Substitutions in a nanobody against a Thermosipho transcriptional regulatory protein

The target was a transcriptional regulatory protein from Thermosipho.

Target sequence: MKTNEIKKGEKIFEEGQEANSVYLIKSGEVVVKFGQLEEKLEKNDVIGIESLINENYTESAIAHTDVKLTELTPEEFKELYSGTDVEKKAIKSFTKRTMKLLGWL

Starting nanobody, numbered sequentially along the chain: EVQLVESGGGLVQAGESLRLSCAASGSGSRIDYAGWYRQPPGKQREGVAAILSGDRTYYAESVKGRFAISKANAKNTVYLQMNSLRPEDTAVYYCKVYIGGELYWGQGTQVTVSS

Computed backbone of the complex, before any changes:
Amino acid sequence: MKTNEIKKGEKIFEEGQEANSVYLIKSGEVVVKFGQLEEKLEKNDVIGIESLINENYTESAIAHTDVKLTELTPEEFKELYSGTDVEKKAIKSFTKRTMKLLGWL
Amino acid sequence: EVQLVESGGGLVQAGESLRLSCAASGSGSRIDYAGWYRQPPGKQREGVAAILSGDRTYYAESVKGRFAISKANAKNTVYLQMNSLRPEDTAVYYCKVYIGGELYWGQGTQVTVSS
């Protein structure tokens, strides 16, 4: 588990890249891009949830402002956040984005 | 370059079953997400079923308990099992897949359910 500081405009991860990390946003804004859609995420949001199921990232994440992130392995995230409101909110947020992508929301 | 091949449609009697298939080719990537949609005669296209990460599934209320979506990653194929079919299920059925960061639609397959 480590803290990453990412400058505005820098990529955190790309669609198709092997998903090895989950990130918790500590400050700043991140834009996620998926298909032809994008959304802004902020403090206390989680990105890179695909790593929990051993998949590649299905969206790209880019710093919209300067950001601070906590980077966790899937194992660390499960140990610290399994069954928590943080995990539930992250899964709900990710599910909502993918349902929008499919045109259900 | 990505191609979707839909199959399994046809004419059946009420109460019978059909299985639709949607196979993706021309991509080095696996299908990440998929959905089945239908357009009844004279109506707008509507969502029927979706399969998301972790094989989580969602259904329209009108088909819940009768239809089942599934994915076979080894064949890069999505299925729709349609049981207890009714005349109101008559529609052109389309698959939509998210693969390689992009969305693709199938060409559609007709399902006709007679009384």

All structures, and every rise or fall in binding, came from computation and were never checked by experiment.

Trial 1 put leucine in place of Lys96 and asparagine in place of Tyr98 in the binder's CDR3. Lys96 had touched target Leu102 and hydrogen-bonded to its backbone, while Tyr98 had done likewise with target Thr58 and also touched Leu101. The result was a large predicted loss. The variant could not be placed reliably on the target, and neither substitution could be blamed individually.

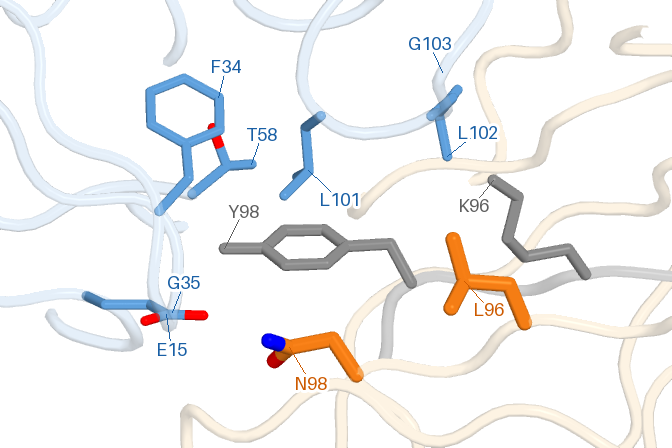
Leucine in place of Lys96 and asparagine in place of Tyr98 near target Thr58, Leu101 and Leu102, with old side chains gray, new ones orange and target residues blue. Each close-up shows one of several predicted models, with close polar atoms joined by dashes; only those that persist from model to model count as bonds in the text.

Trial 2 tested asparagine in place of Ala34, a CDR1 residue that only grazed target Leu102. Computed binding went down sharply from the starting design. No dependable bound structure emerged, but there may have been too little room for a larger, polar side chain.

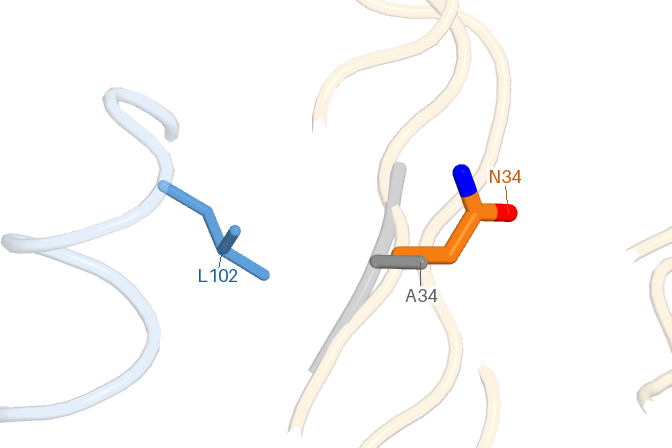
Asparagine in place of Ala34, overlaid on the earlier design's pose beside target Leu102.

Trial 3 introduced asparagine in place of Asp32 in CDR1. The aspartate had rested against target Thr58, close to the negatively charged Glu15 and Glu55. The predicted effect was positive, and this design became the running best. Asn32 kept the Thr58 contact, while binder Tyr33 exchanged target Leu101 and Leu102 for Phe34. Removing the charge while keeping the shape probably relieved repulsion from the glutamates.

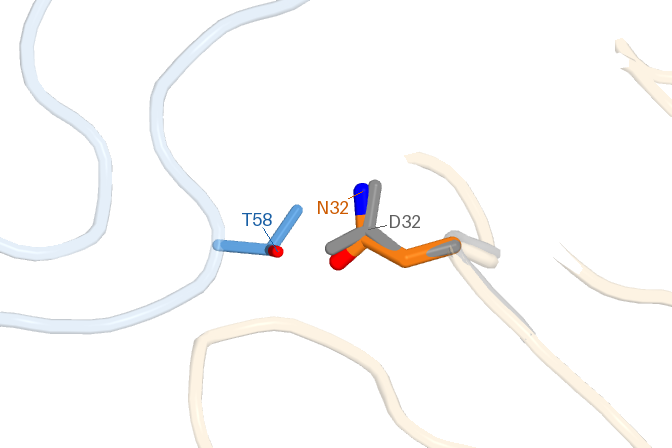
Asparagine in place of Asp32, next to target Thr58.

Trial 4 combined serine in place of Gly100 with serine in place of Gly101 in CDR3. Gly100 had scarcely reached target Glu15, to which the Gly101 backbone was hydrogen-bonded. The pair was predicted to impair binding greatly. Ser101 kept that bond and added another to Glu15, and Ser100 made no lasting contact. These contacts did not explain the loss, though the loop may have needed a backbone shape that favors glycine.

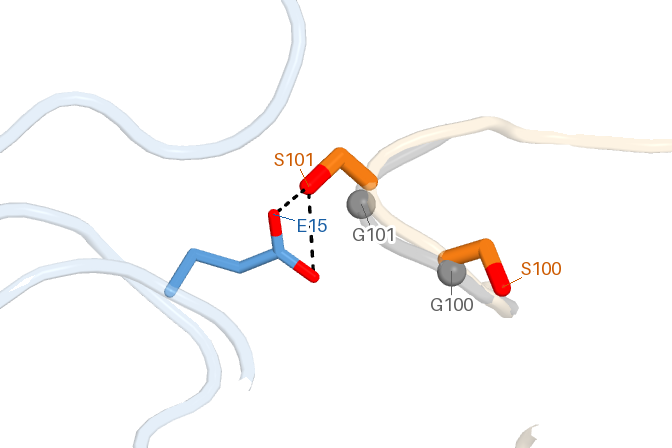
Serines in place of Gly100 and Gly101, with target Glu15.

Trial 5 placed arginine in place of Ala50, which lay in CDR2 against target Trp104. A large predicted loss followed, and the modelled complex was too uncertain to interpret. A long, charged side chain probably could not fit where a methyl group had met this hydrophobic surface.

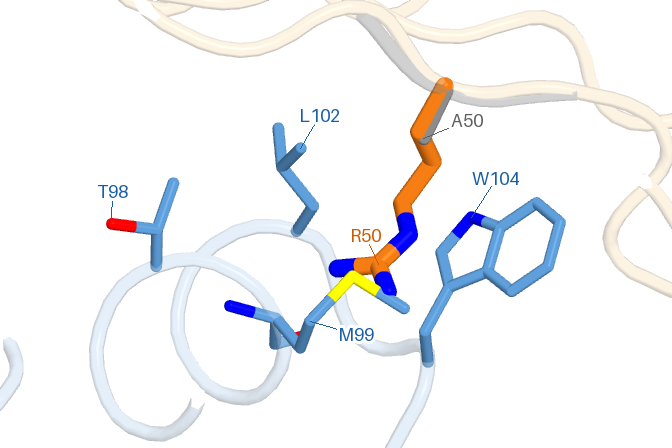
Arginine in place of Ala50, overlaid on the earlier design's pose near target Met99, Leu102 and Trp104.

Trial 6 used methionine in place of Tyr59, a CDR2 residue at the fringe of target Trp104. Computed binding was essentially unchanged, and the substitution was not kept. Methionine made equally marginal contact, suggesting that the position contributed little.

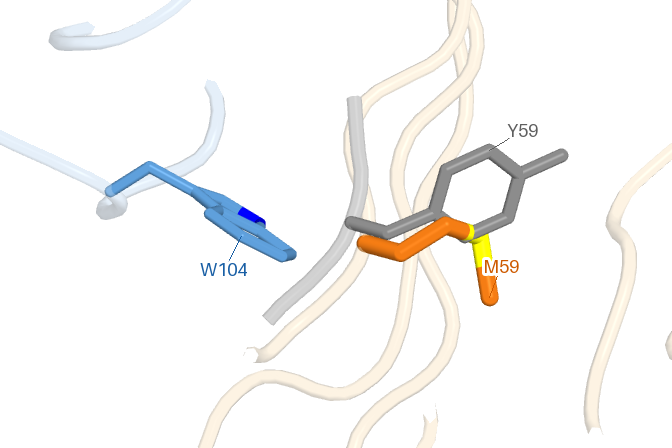
Methionine in place of Tyr59, near target Trp104.

Trial 7 put valine in place of Asn32, the CDR1 neighbor of target Thr58. The predicted effect was negative. Valine still touched Thr58, but binder Tyr33 traded target Phe34 and Phe94 for Leu101 and Leu102. A branched, nonpolar residue may have suited the polar surroundings less well and disturbed the adjacent ring.

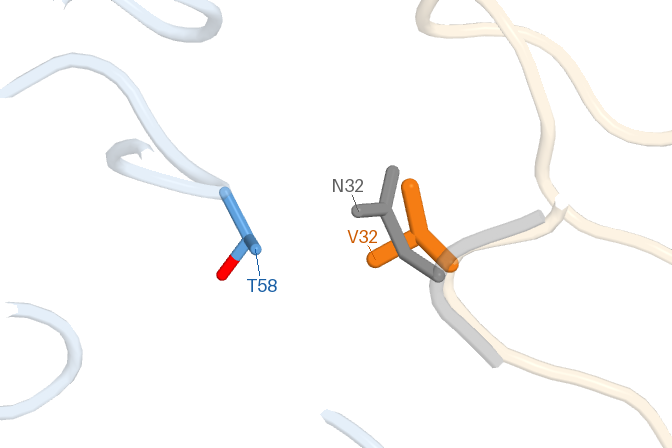
Valine in place of Asn32, beside target Thr58.

Trial 8 paired methionine in place of Tyr33 in CDR1 with valine in place of Leu103 in CDR3. Tyr33 had contacted target Phe34, Thr58, Phe94 and Thr98, hydrogen-bonding to Thr58, and Leu103 had touched target Leu101. Computed binding went down. Met33 retained only Phe34 and Thr98, while Val103 still reached Leu101. Losing the ring may have mattered, although the shorter valine could also have contributed.

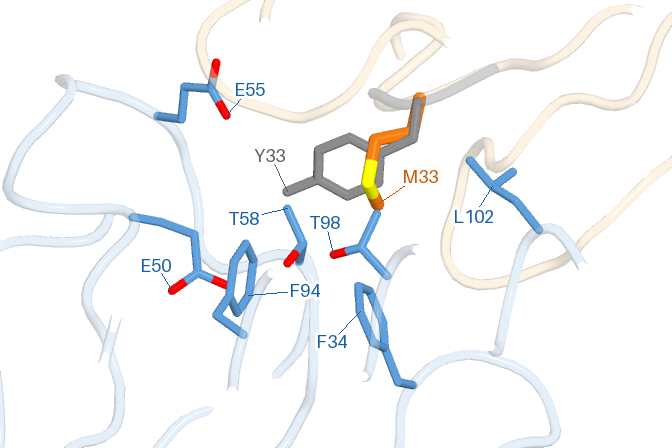
Methionine in place of Tyr33, among target Phe34, Thr58, Phe94 and Thr98.

Trial 9 tested histidine in place of Gly100, which only brushed target Glu15. The predicted effect was neutral, so the running best kept its glycine. His100 formed a hydrogen bond to Glu15, perhaps worth no more than the bonds to water that it replaced.

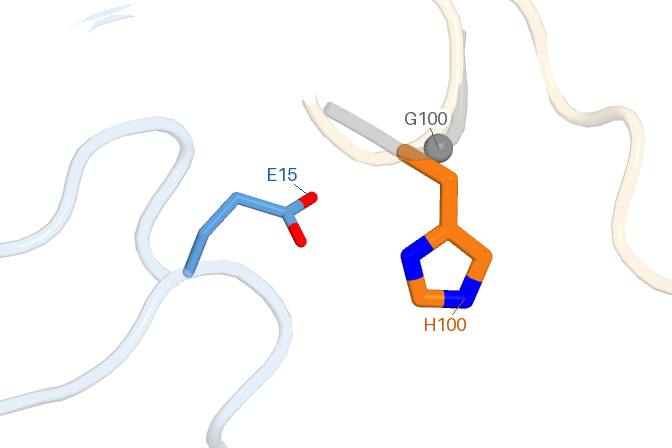
Histidine in place of Gly100, with target Glu15.

Trial 10 introduced histidine in place of Tyr33, whose ring had sat among target Phe34, Phe94 and Thr98 with a hydrogen bond to Thr58. Computed binding went up, and His33 joined Asn32 in the running best. Histidine gave up that bond and Phe34 but nestled against Thr58, Phe94, Thr98 and Leu102, while binder Leu52 gained target Thr95. The smaller ring probably fitted more comfortably against the target helix.

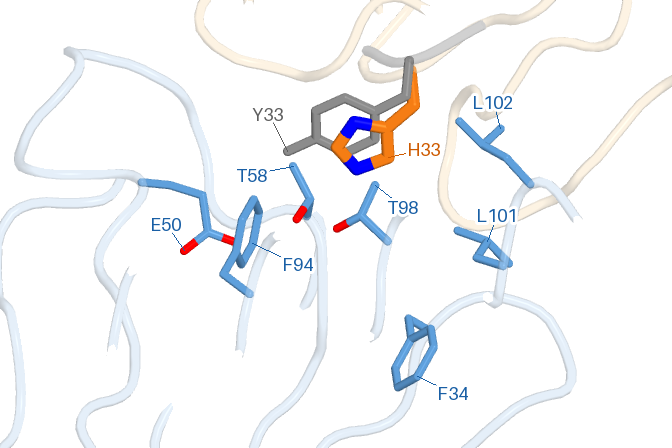
Histidine in place of Tyr33, among target Thr58, Phe94, Thr98 and Leu102.

Trial 11 used tyrosine in place of Leu52, a CDR2 residue lying along the target helix at Thr95, Thr98 and Met99. This gave a predicted loss. Tyrosine touched the same residues, but binder His33 lost target Phe94, and binder Arg56 and Tyr58 lost target Thr95. The bulkier ring may have pushed its neighbors off the helix.

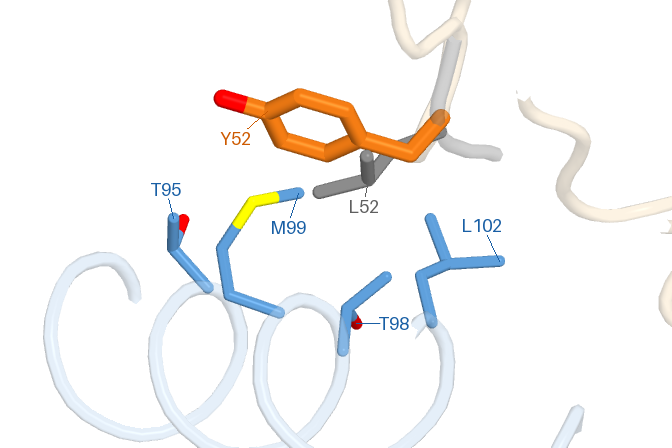
Tyrosine in place of Leu52, alongside target Thr95, Thr98 and Met99.

Trial 12 put phenylalanine in place of Tyr58 in CDR2, where the ring met target Thr95 and Met99. Computed binding stayed about level, and tyrosine was retained. Phenylalanine preserved both contacts, so the hydroxyl appeared dispensable.

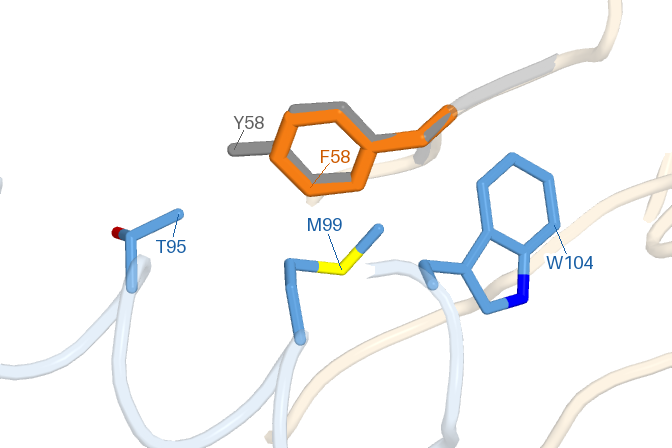
Phenylalanine in place of Tyr58, near target Thr95, Met99 and Trp104.

Trial 13 tested tyrosine in place of Gly100, at the edge of target Glu15. The substitution was predicted to impair binding. Tyr100 spread over target Glu15, Gly16, Asn56 and Thr58, but binder Tyr98 shifted toward Glu15 and lost its packing and hydrogen bond with Thr58. The new ring seemed to displace a more useful interaction than any it supplied.

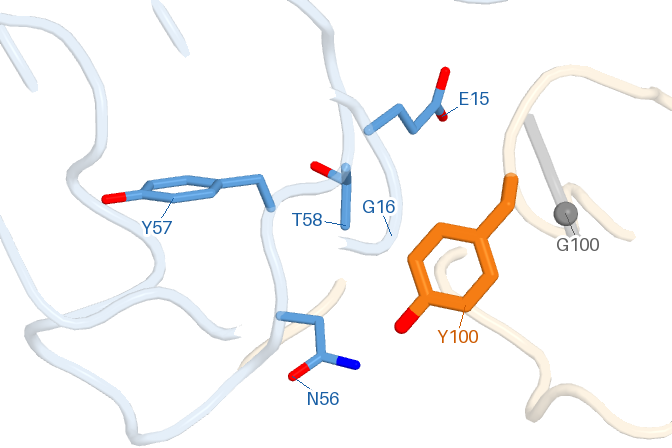
Tyrosine in place of Gly100, with target Glu15, Gly16, Asn56 and Thr58.

Trial 14 introduced asparagine in place of Leu103, the CDR3 residue leaning on target Leu101. Computed binding went down steeply. Asn103 hydrogen-bonded to the Leu101 backbone, while binder Tyr98 lost target Thr58 and binder Gly101 lost its bond to target Glu15. Hydrophobic packing here probably helped to hold the whole loop in position.

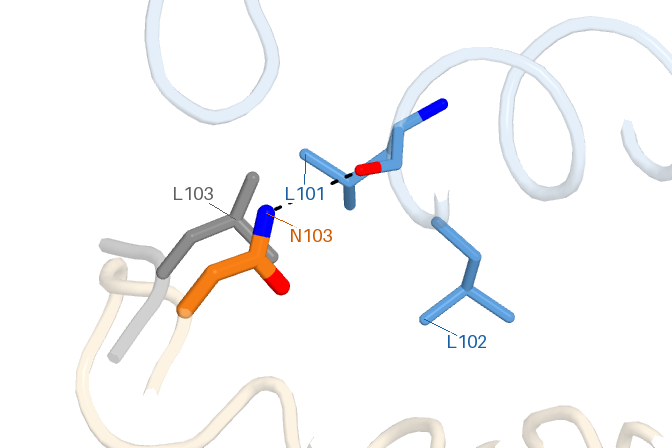
Asparagine in place of Leu103, beside target Leu101 and Leu102.

Trial 15 combined isoleucine in place of Ser53 in CDR2 with leucine in place of Lys96 in CDR3. Ser53 had only skimmed the target's Ile53, Glu55 and Thr58, and Lys96 had touched target Leu102 and bonded to its backbone. The pair brought a predicted gain, and both entered the running best. The binder's new Ile53 settled against target Ile53, Glu55 and Phe94, while Leu96 met Leu102 without the hydrogen bond. Better hydrophobic packing was a plausible cause, though neither substitution was tested alone. Leu96 had also appeared in trial 1, which cast suspicion on the accompanying Asn98.

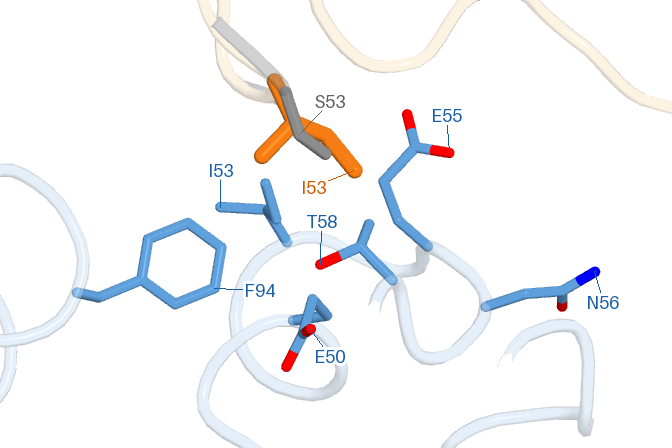
Isoleucine in place of binder Ser53, near target Ile53, Glu55 and Phe94.

Trial 16 put lysine in place of Tyr98, which had lain against target Phe34, Thr58 and Leu101 and bonded to the Thr58 backbone. The predicted effect was strongly negative. Lysine kept that bond and the Leu101 contact and formed a salt bridge with target Glu15. However, packing on Phe34 and Thr58 vanished, as did the backbone bond between binder Gly101 and target Gly35. The charge pair apparently could not replace the broad aromatic surface.

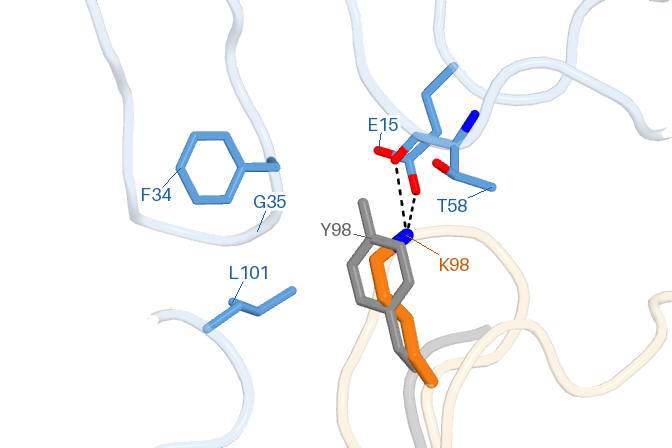
Lysine in place of Tyr98, among target Glu15, Phe34, Thr58 and Leu101.

Trial 17 used threonine in place of His33, then in contact with target Phe94, Thr98 and Leu102. Computed binding went down. Of those residues, threonine reached only Thr98, probably because it was too short to span the space that the ring had filled.

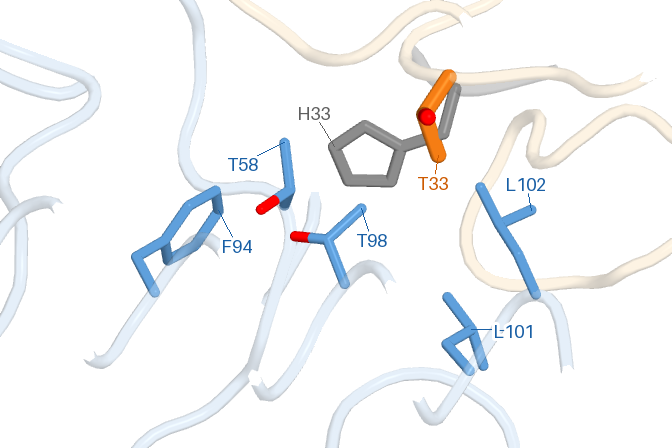
Threonine in place of His33, near target Phe94, Thr98 and Leu102.

Trial 18 tested histidine in place of Tyr98, the CDR3 ring bridging target Phe34, Thr58 and Leu101. The outcome was a large predicted loss. Histidine held on to Leu101 alone, and binder Gly101 again lost its bond to target Gly35. The smaller ring seemed to lack the reach that this position required.

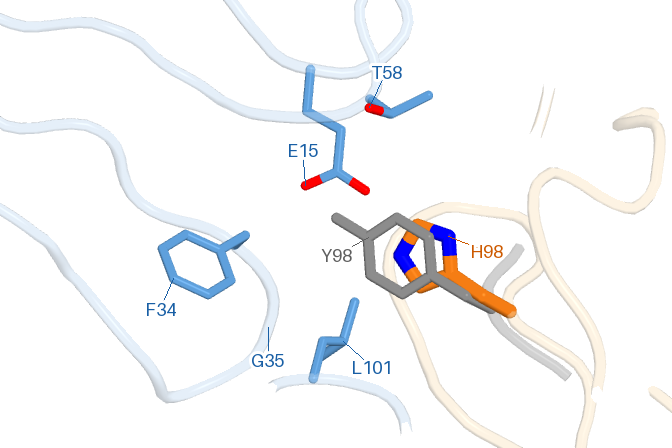
Histidine in place of Tyr98, with target Phe34, Gly35, Thr58 and Leu101.

Trial 19 introduced lysine in place of Ile53 in the binder's CDR2, which had contacted target Ile53, Glu55 and Phe94. It was predicted to impair binding severely. Lysine formed a salt bridge with Glu55 and touched Thr58, but left the target's Ile53 and Phe94. Covering that hydrophobic patch was probably worth more than pairing with the nearby charge.

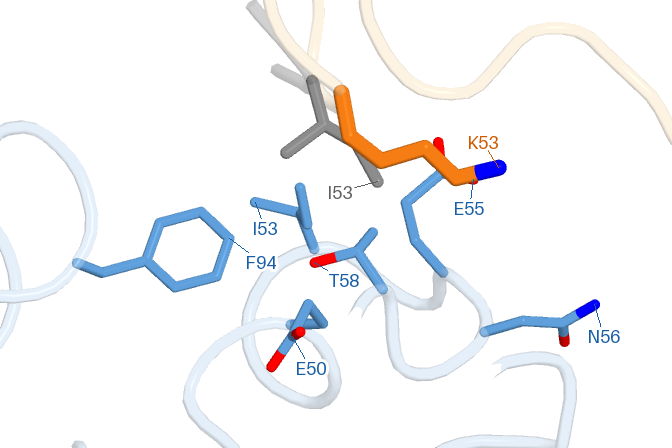
Lysine in place of binder Ile53, near target Ile53, Glu55, Thr58 and Phe94.

The best design overall came from trial 15. It carried Asn32, His33, Ile53 and Leu96 and showed a large predicted gain over the start, with a confidently modelled interface.

Final sequence: EVQLVESGGGLVQAGESLRLSCAASGSGSRINHAGWYRQPPGKQREGVAAILIGDRTYYAESVKGRFAISKANAKNTVYLQMNSLRPEDTAVYYCLVYIGGELYWGQGTQVTVSS

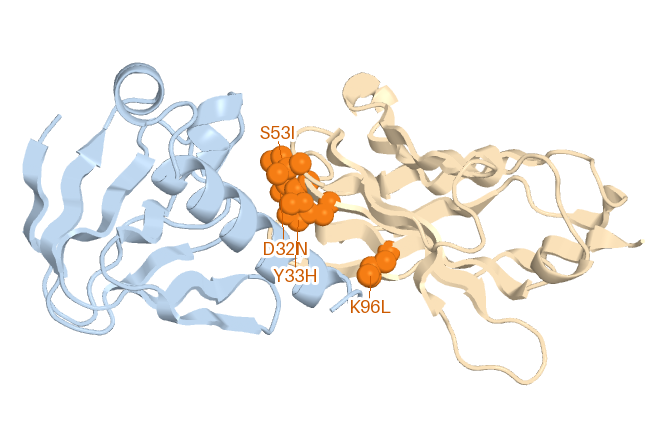
The final complex, with the target pale blue, the binder pale orange and side chains that differ from the start as orange spheres.

The predictions favored a binder that covered the target's largely hydrophobic surface from Phe94 to Trp104 with closely fitting side chains. On the binder, that meant a compact ring at 33, alanine at 34 and 50, leucine at 52 and 103, and either tyrosine or phenylalanine at 58. Isoleucine at 53 and leucine at 96 were favored as a pair. Framework Tyr37, never varied, hydrogen-bonded to target Trp104 and the Leu102 backbone.

Toward the target's acidic loops, the predictions favored neutral, polar asparagine at binder position 32, tyrosine at 98 to reach target Phe34 and Thr58, and a CDR3 that retained Gly101, whose backbone bonded to target Glu15 and Gly35. Binder Arg30, also never varied, formed a salt bridge with target Glu55. The predictions disfavored negative charge beside those glutamates, extra bulk at binder positions 34, 50 and 52, and tyrosine at 100. They also weighed heavily against giving up hydrophobic packing at 53, 98 or 103 for a new salt bridge or hydrogen bond.